Researcher: The target is RGF1 INDUCIBLE TRANSCRIPTION FACTOR 1-like from Magnolia sinica, possibly just one domain of it: MHETARKNEKNIFCLDCYTSIYPHCLSLHRSHRLLQIRRYVYHDVIQLDDLEKLIDCNFVQSYTTNKAKVVFLNHRPQSRPFKSSGNSCYTCERSLQDPYIFCSLFCKVTTIN

The starting design is a 63-residue minibinder: PSVEELIKAISKLLAQGKISSKGARRFVKLVIKRKRRRAQGNHQQDEEEEEIIAILLALIAAQ

Predicted complex (target, then binder):
Amino acid sequence: MHETARKNEKNIFCLDCYTSIYPHCLSLHRSHRLLQIRRYVYHDVIQLDDLEKLIDCNFVQSYTTNKAKVVFLNHRPQSRPFKSSGNSCYTCERSLQDPYIFCSLFCKVTTIN
Amino acid sequence: PSVEELIKAISKLLAQGKISSKGARRFVKLVIKRKRRRAQGNHQQDEEEEEIIAILLALIAAQ
């Protein structure tokens, strides 16, 4: 109940529609695969443990927080190019570590589907 | 097999040490490229790409 009081915040990601939704729109996505969006500093993330139950995450770069491994929901701006890696996100070109192909969930799902 | 099934198989091969990181990325990029080409109605084949995909399918089948 307390969490649903944030009616103007899109804090659910629908894997079947590839979009963030408001809690009041959940009934339109009843049969869909849904993920809780969480905040990490200034960016939306999905907990890796939740995501792995629904899709293969092996080529999406994850990050370790003090609570869990997470994946960023959207690509993030890269303030300075880092030329030494040679590997970048297939979709948005953000620099990545080997062997990752996608920097974020949205880059993967919109590119593959 | 679907692109997602192929990507999962490629990740398994990588985790088993059967292919390199660069090889895994090459395979994943090629299977995505082929799906996107076919989704756009372009059935033009690249013989080198098809040969590489055939190698991938043989590696998966050897599992």
């Amino acid at each position: 109940m307390h969490e649903t009081a944030r009616k103007n915040e899109k804090n659910i990601f629908c894997l079947d529609c590839y979009t963030s939704i408001y809690p009041h729109c959940l009934s339109l996505h009843r049969s869909h695969r849904l993920l809780q969006i969480r905040r990490y500093v200034y960016h939306d993330v999905i907990q890796l443990d939740d995501l792995e139950k629904l899709i293969d995450c092996n080529f999406v770069q994850s990050y370790t927080t003090n609570k869990a491994k997470v994946v960023f929901l959207n690509h993030r701006p890269q303030s300075r190019p880092f030329k030494s890696s040679g590997n970048s996100c297939y979709t948005c070109e953000r620099s990545l570590q080997d062997p990752y192909i996608f920097c974020s969930l949205f880059c993967k799902v919109t590119t593959i589907n | 097999p679907s692109v997602e099934e192929l990507i999962k198989a490629i990740s398994k091969l990588l985790a088993q040490g059967k292919i390199s990181s660069k090889g895994a990325r090459r395979f994943v990029k090629l299977v995505i490229k082929r799906k996107r080409r076919r989704a756009q109605g372009n059935h033009q084949q690249d013989e080198e790409e098809e040969e590489i995909i055939a190698i991938l399918l043989a590696l998966i089948a050897a599992q």

How does it sit?

Modeller: Every structure and outcome here is computed, with no experimental measurement behind it. The binder's first two helices lie across a site made largely of loops. On helix 1, Ile7, Ile10 and Ser11 gather around target Phe59, and Ser11 hydrogen-bonds to target Asn58. On helix 2, Arg25 forms a salt bridge with target Asp98, Val28 and Ile32 cover hydrophobic side chains, and Lys35 hydrogen-bonds to the backbone of target Ile112.

Researcher: What does Gln45Asn + Glu51Ala + Ile52Glu do? These binder positions, in a loop and helix 3, have no lasting contact with the target.

Modeller: The candidate ranks about level with the start, which is kept. The replacements make no lasting contact either, probably explaining the indifference.

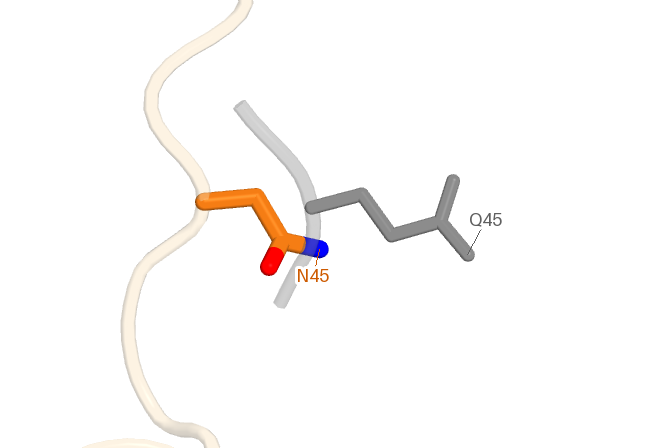
Gln45Asn, with no target residue near enough to draw; close-ups show old side chains gray, new ones orange and target residues blue. Dashes in these pictures mark polar contacts in a single prediction; the text follows the consensus of the predictions, so the two can differ.

Researcher: And Ile7His + Ile32Asn + Lys33Leu? Ile7 rests on target Phe59, Ile32 on target Tyr90, Phe102 and Ile112, and Lys33 grazes that tyrosine.

Modeller: It scores far below the start, and its placement becomes uncertain. Putting polar groups against hydrophobic patches on both helices is a plausible cause, though the mutations cannot be separated.

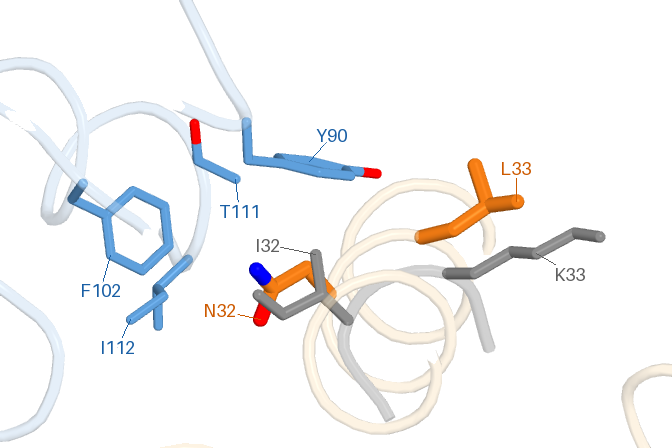
Ile32Asn and Lys33Leu with target Tyr90, Phe102, Thr111 and Ile112.

Researcher: What about Lys35His, at the helix 2 residue bonded to the backbone of target Ile112?

Modeller: It ranks better and becomes the best design so far. His35 keeps the hydrogen bond. A shorter, less flexible side chain may be easier to hold in place, but the contacts themselves don't explain the gain.

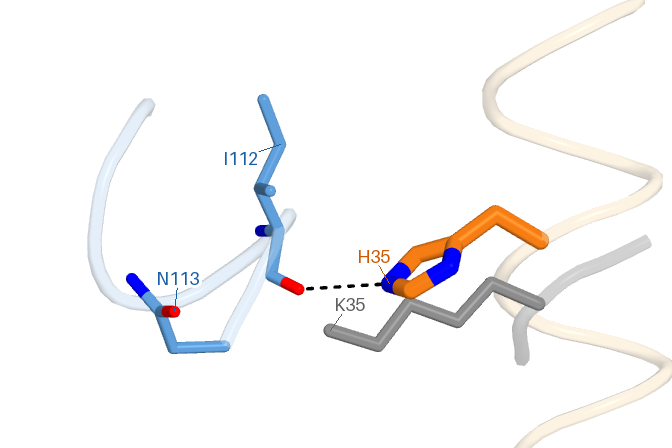
Lys35His beside target Ile112 and Asn113.

Researcher: With His35 in place, Glu4 forms a salt bridge to target Lys108, and Ile10 brushes target Phe59. How does Glu4Arg + Ile10Ala fare?

Modeller: It is a far poorer predicted binder. Ala10 still sits against the phenylalanine, but Arg4 only skims target Ile112. Bringing a positive charge near the lysine is the likelier problem, although alanine could contribute.

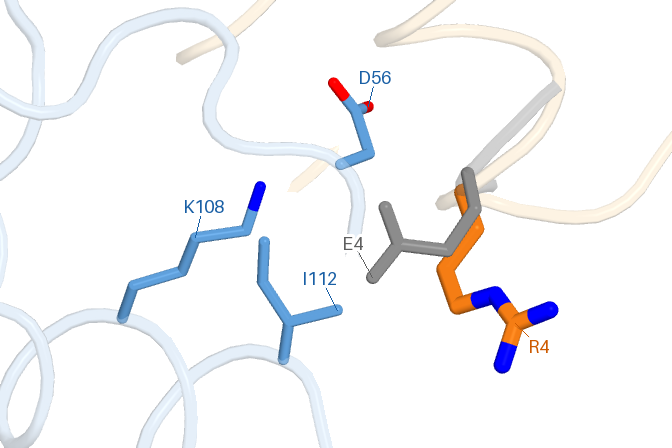
Glu4Arg with target Asp56, Lys108 and Ile112.

Researcher: What happens with Ile7Gly, which removes a helix 1 side chain lying on target Phe59?

Modeller: It ranks worse than the best design so far. Gly7 hardly reaches target Asn58 and Phe59. Binder Ala24 also loses the ring, while Lys8 gains contact with target Asp56. Lost hydrophobic cover probably costs it, and glycine can loosen a helix too.

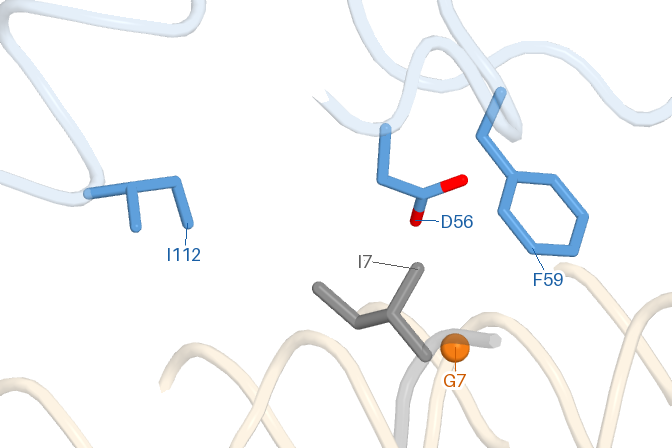
Ile7Gly with target Asp56, Phe59 and Ile112.

Researcher: How about Glu4Ser + Ile7Val + Arg25Phe? Glu4 pairs with target Lys108 and Ile7 meets target Phe59. Arg25 pairs with target Asp98, hydrogen-bonds to target Asn87 and leans on target Ile101.

Modeller: This scores far below the best design so far, with no reliable binding arrangement predicted. Neither serine nor phenylalanine can form a salt bridge, and valine offers less surface, so several losses may add up.

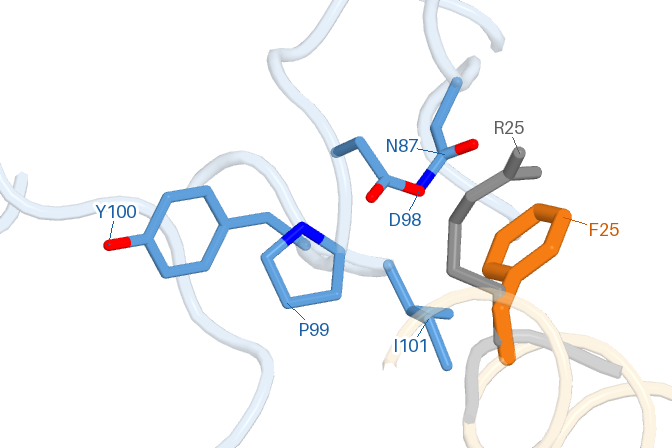
Arg25Phe with target Asn87, Asp98, Pro99 and Ile101.

Researcher: Does Glu4Asp matter? It shortens the acid that pairs with target Lys108.

Modeller: The ranking is essentially unchanged, so Glu4 stays. Asp4 loses the salt bridge and just brushes target Ile112. That particular bridge therefore seems dispensable, though a negative charge nearby may still help.

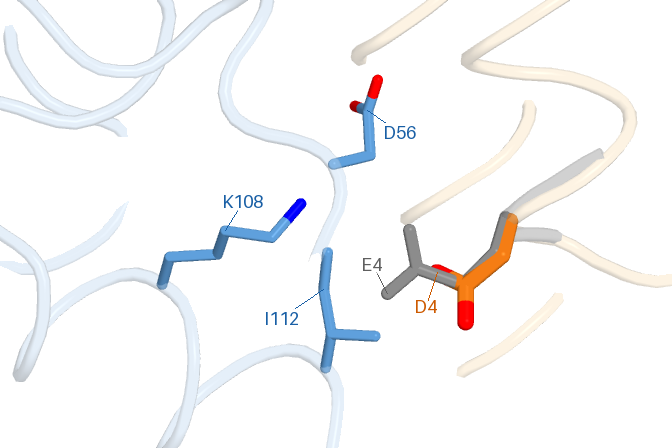
Glu4Asp with target Asp56, Lys108 and Ile112.

Researcher: Val28, on helix 2, nestles against target Phe59 and Ile101. What does Val28Trp do?

Modeller: It ranks far worse, and the model cannot place the binder with confidence. Tryptophan suits hydrophobic surroundings, but its large ring system probably finds no room between this helix and the target.

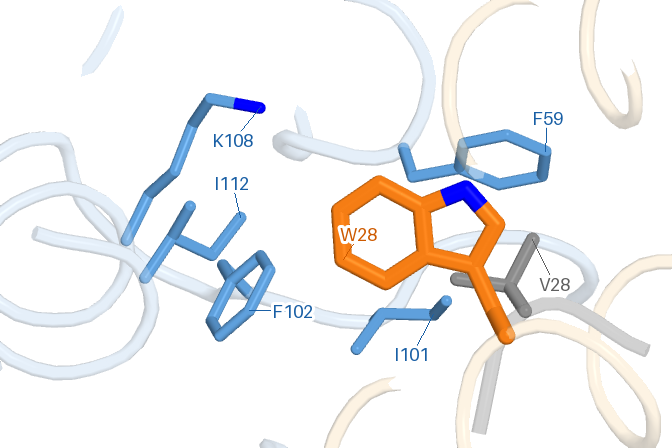
Val28Trp among target Phe59, Ile101, Phe102, Lys108 and Ile112.

Researcher: And Ile7Leu + Ser21Ala + Lys29Val? Ile7 covers target Phe59, Ser21 grazes target Asp98 and Pro99, and Lys29 lies along target Tyr90 and Ile101.

Modeller: That makes a poorer predicted binder. Ala21 keeps the light contacts, but Val29 holds only the tyrosine, Leu7 scarcely meets the phenylalanine, and binder Ala24 leaves it. Thinner packing may be responsible, with no single mutation clearly at fault.

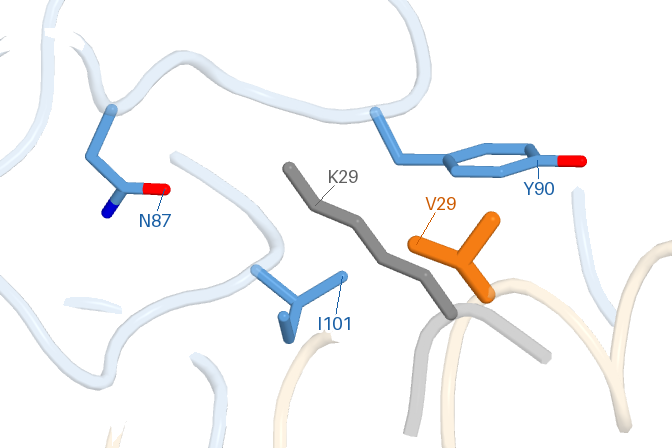
Lys29Val with target Asn87, Tyr90 and Ile101.

Researcher: What of Ile7Leu + Ser11Glu + Ile55Arg? Ile7 and Ser11 both touch target Phe59, and Ser11 hydrogen-bonds to target Asn58. Ile55, on helix 3, has no regular partner on the target.

Modeller: It scores above the His35 design, and all three mutations carry forward. Leu7 and Glu11 preserve those contacts, while Arg55 stays off the interface. Binder Ala24 loses the phenylalanine, but Lys8 gains a salt bridge with target Asp56. Helix 1 may be settling more favorably, though this candidate alone cannot assign the credit.

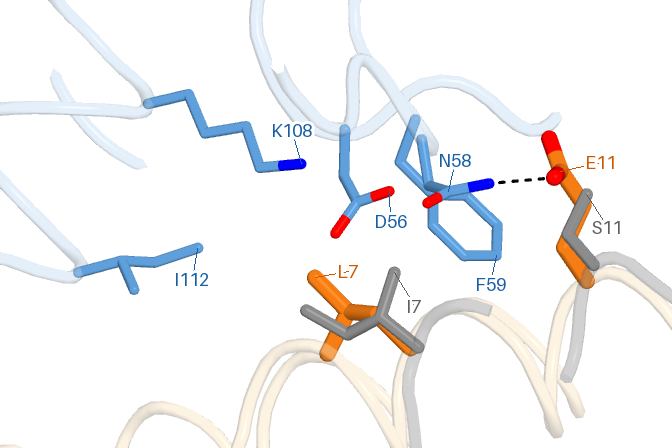
Ser11Glu and Ile7Leu with target Asp56, Asn58, Phe59 and Lys108.

Researcher: Glu4 now sits near the like-charged target Asp56 while pairing with target Lys108. Ser21 still skims target Asp98 and Pro99. How does Glu4Gln + Ser21Ala compare?

Modeller: It ranks far worse than the best design so far and yields no dependable pose. Glutamine would relieve the repulsion but also give up the attraction to lysine. The charge may be worth more than it costs, although Ala21 clouds that reading.

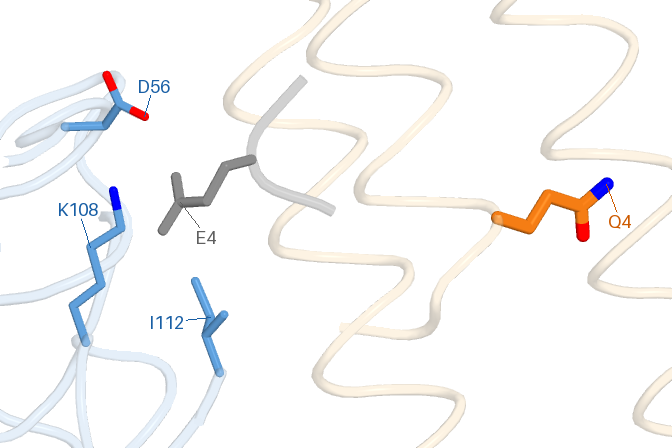
Glu4Gln overlaid on the earlier design's pose, with target Asp56, Lys108 and Ile112.

Researcher: What about the reversal Glu11Ser? Glu11 hydrogen-bonds to target Asn58 and rests against target Phe59.

Modeller: It scores below the best design so far. Serine makes the same contacts, yet the salt bridge from binder Lys8 to target Asp56 disappears. This isolates a benefit of Glu11, perhaps an indirect one: it may help position Lys8, a helical turn away.

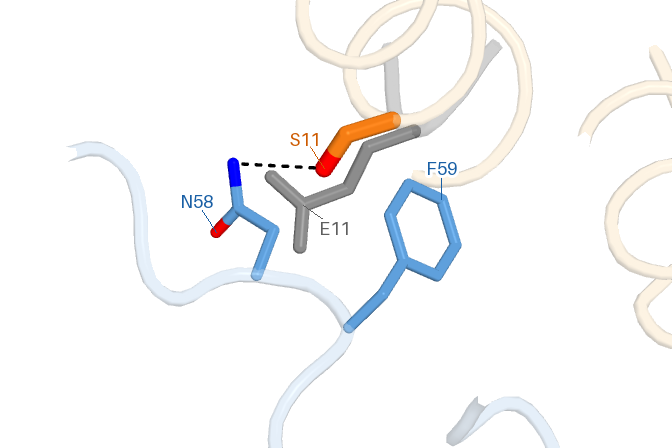
Glu11Ser with target Asn58 and Phe59.

Researcher: And Glu4Gln + Lys12Arg? Glu4 has those charged neighbors, target Lys108 and Asp56, whereas Lys12 makes no persistent target contact.

Modeller: The candidate is a much poorer predicted binder, with no trustworthy pose. Lys12Arg is a conservative swap off the interface, so suspicion falls on Gln4, now seen with different companions. Since aspartate is tolerated in an earlier design, negative charge may matter more than exact reach.

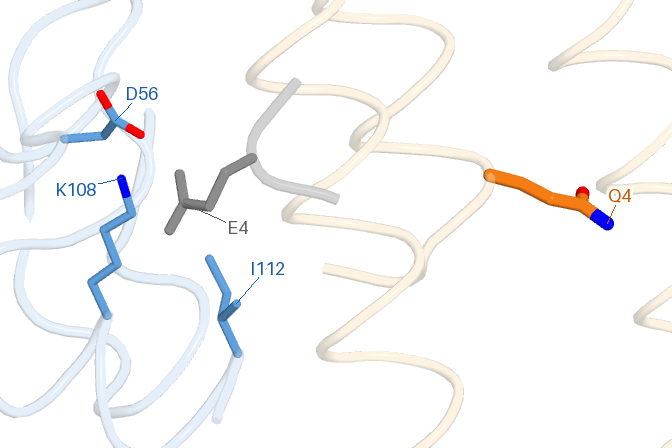
Glu4Gln superimposed on the earlier design's pose, beside target Asp56, Lys108 and Ile112.

Researcher: How does Phe27Tyr + Val28Gly fare on helix 2? Phe27 doesn't consistently touch the target, and Val28 contacts target Phe59 and Ile101.

Modeller: It ranks better, so both mutations join the best design so far. Tyr27 stays off the interface and Gly28 only grazes the isoleucine, but their neighbors shift. Binder Ser21 settles on target Pro99, and Lys29 gains hydrogen bonds to target Asn87 and the backbone of target Ser88. Arg25 gives up its hydrogen bond to that asparagine and its contact with target Ile101. Less bulk may let the helix reseat, which fits the tryptophan result, though Tyr27 could share the credit.

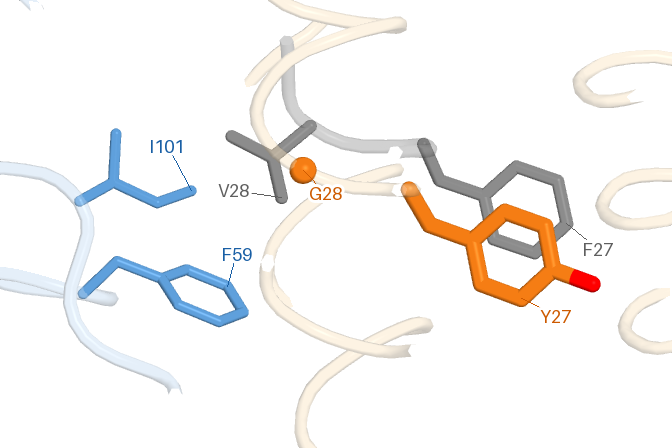
Val28Gly and Phe27Tyr with target Phe59 and Ile101.

Researcher: What does Ile10Met + Glu11Leu + Arg25Lys do? Ile10 and Glu11 flank target Phe59, with Glu11 bonded to target Asn58. Arg25 lies on target Asn87 and Pro99 and pairs with target Asp98.

Modeller: It scores far below the best design so far, leaving the binder's position unresolved. Leucine's side chain cannot hydrogen-bond, and lysine keeps arginine's charge without its broad, flat tip. Either could matter, as could the more flexible methionine.

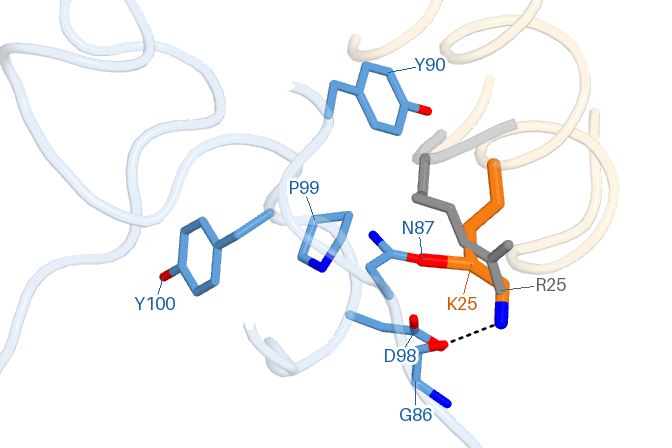
Arg25Lys with target Asn87, Tyr90, Asp98 and Pro99.

Researcher: And Glu11Pro + Ala24Asn + Lys29Arg? Glu11 bonds to target Asn58, and Ala24 lightly touches target Phe59 and Pro99. Lys29 bonds to target Asn87 and Ser88 while lying across target Tyr90 and Ile101.

Modeller: It ranks far worse, and no convincing pose emerges. Proline probably disrupts helix 1 as well as removing a hydrogen bond. Asn24 and Arg29 might also crowd the interface, but their effects are not isolated.

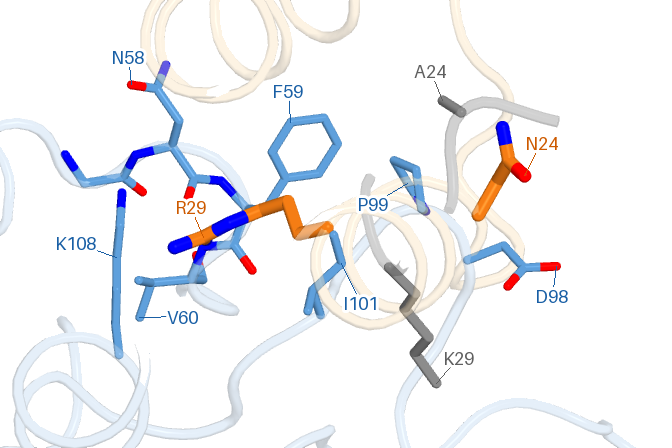
Lys29Arg and Ala24Asn overlaid on the earlier design's pose, with target Phe59, Asp98, Pro99 and Ile101.

Researcher: What about Leu7Phe + Ile32Ala + Arg36Leu? Leu7 meets target Phe59, and Ile32 sits among target Tyr90, Ile101, Phe102 and Ile112. Arg36 touches that tyrosine and hydrogen-bonds to the backbone of target Thr111.

Modeller: This is a far poorer predicted binder that cannot be reliably placed. Alanine likely leaves the hydrophobic patch underfilled, Leu36 cannot supply arginine's hydrogen bond, and Phe7 may be too bulky. Their separate shares are unknown.

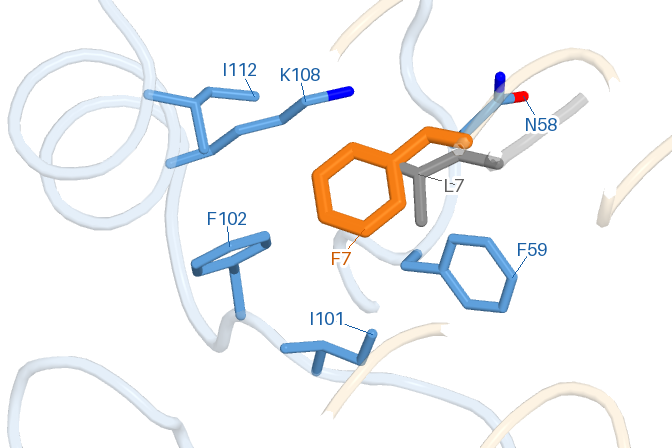
Leu7Phe with target Asn58, Phe59, Ile101, Phe102 and Ile112.

Researcher: Which design comes out best overall?

Modeller: The one carrying Ile7Leu + Ser11Glu + Phe27Tyr + Val28Gly + Lys35His + Ile55Arg. It ranks far better than the start, and its interface is predicted with confidence: PSVEELLKAIEKLLAQGKISSKGARRYGKLVIKRHRRRAQGNHQQDEEEEEIIARLLALIAAQ

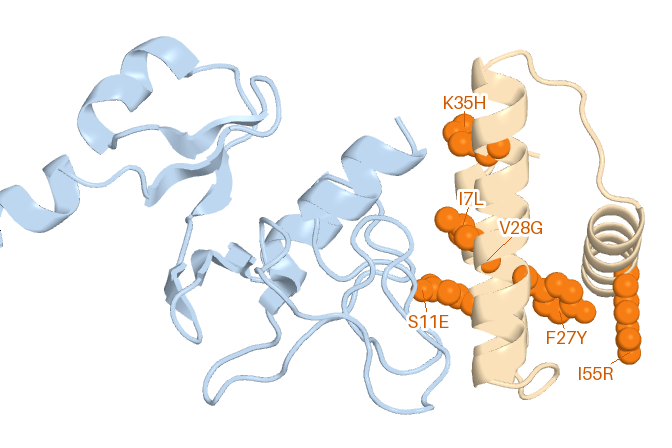
The final complex, with the target pale blue, the binder pale orange and side chains that differ from the start as orange spheres.

Researcher: What does this target want from a binder?

Modeller: The predictions favor medium-sized aliphatic side chains at binder positions 7 and 10, against target Phe59, and at 32, against target Tyr90, Ile101, Phe102 and Ile112. They favor little bulk at 28, where glycine does well alongside Tyr27.

Around that core, they favor an acid at 4 near target Lys108, Glu11 at target Asn58, and Lys8 and Arg25 pairing with target Asp56 and Asp98. Lys29, His35 and Arg36 supply hydrogen bonds to the target's backbone. Of these polar choices, Glu11 and His35 have the direct support of single mutations.

Avoid tryptophan at 28 and glycine at 7. With less certainty, because other mutations accompany them, avoid losing the negative charge at 4, shrinking 32 or making it polar, replacing Arg25, and putting proline in helix 1.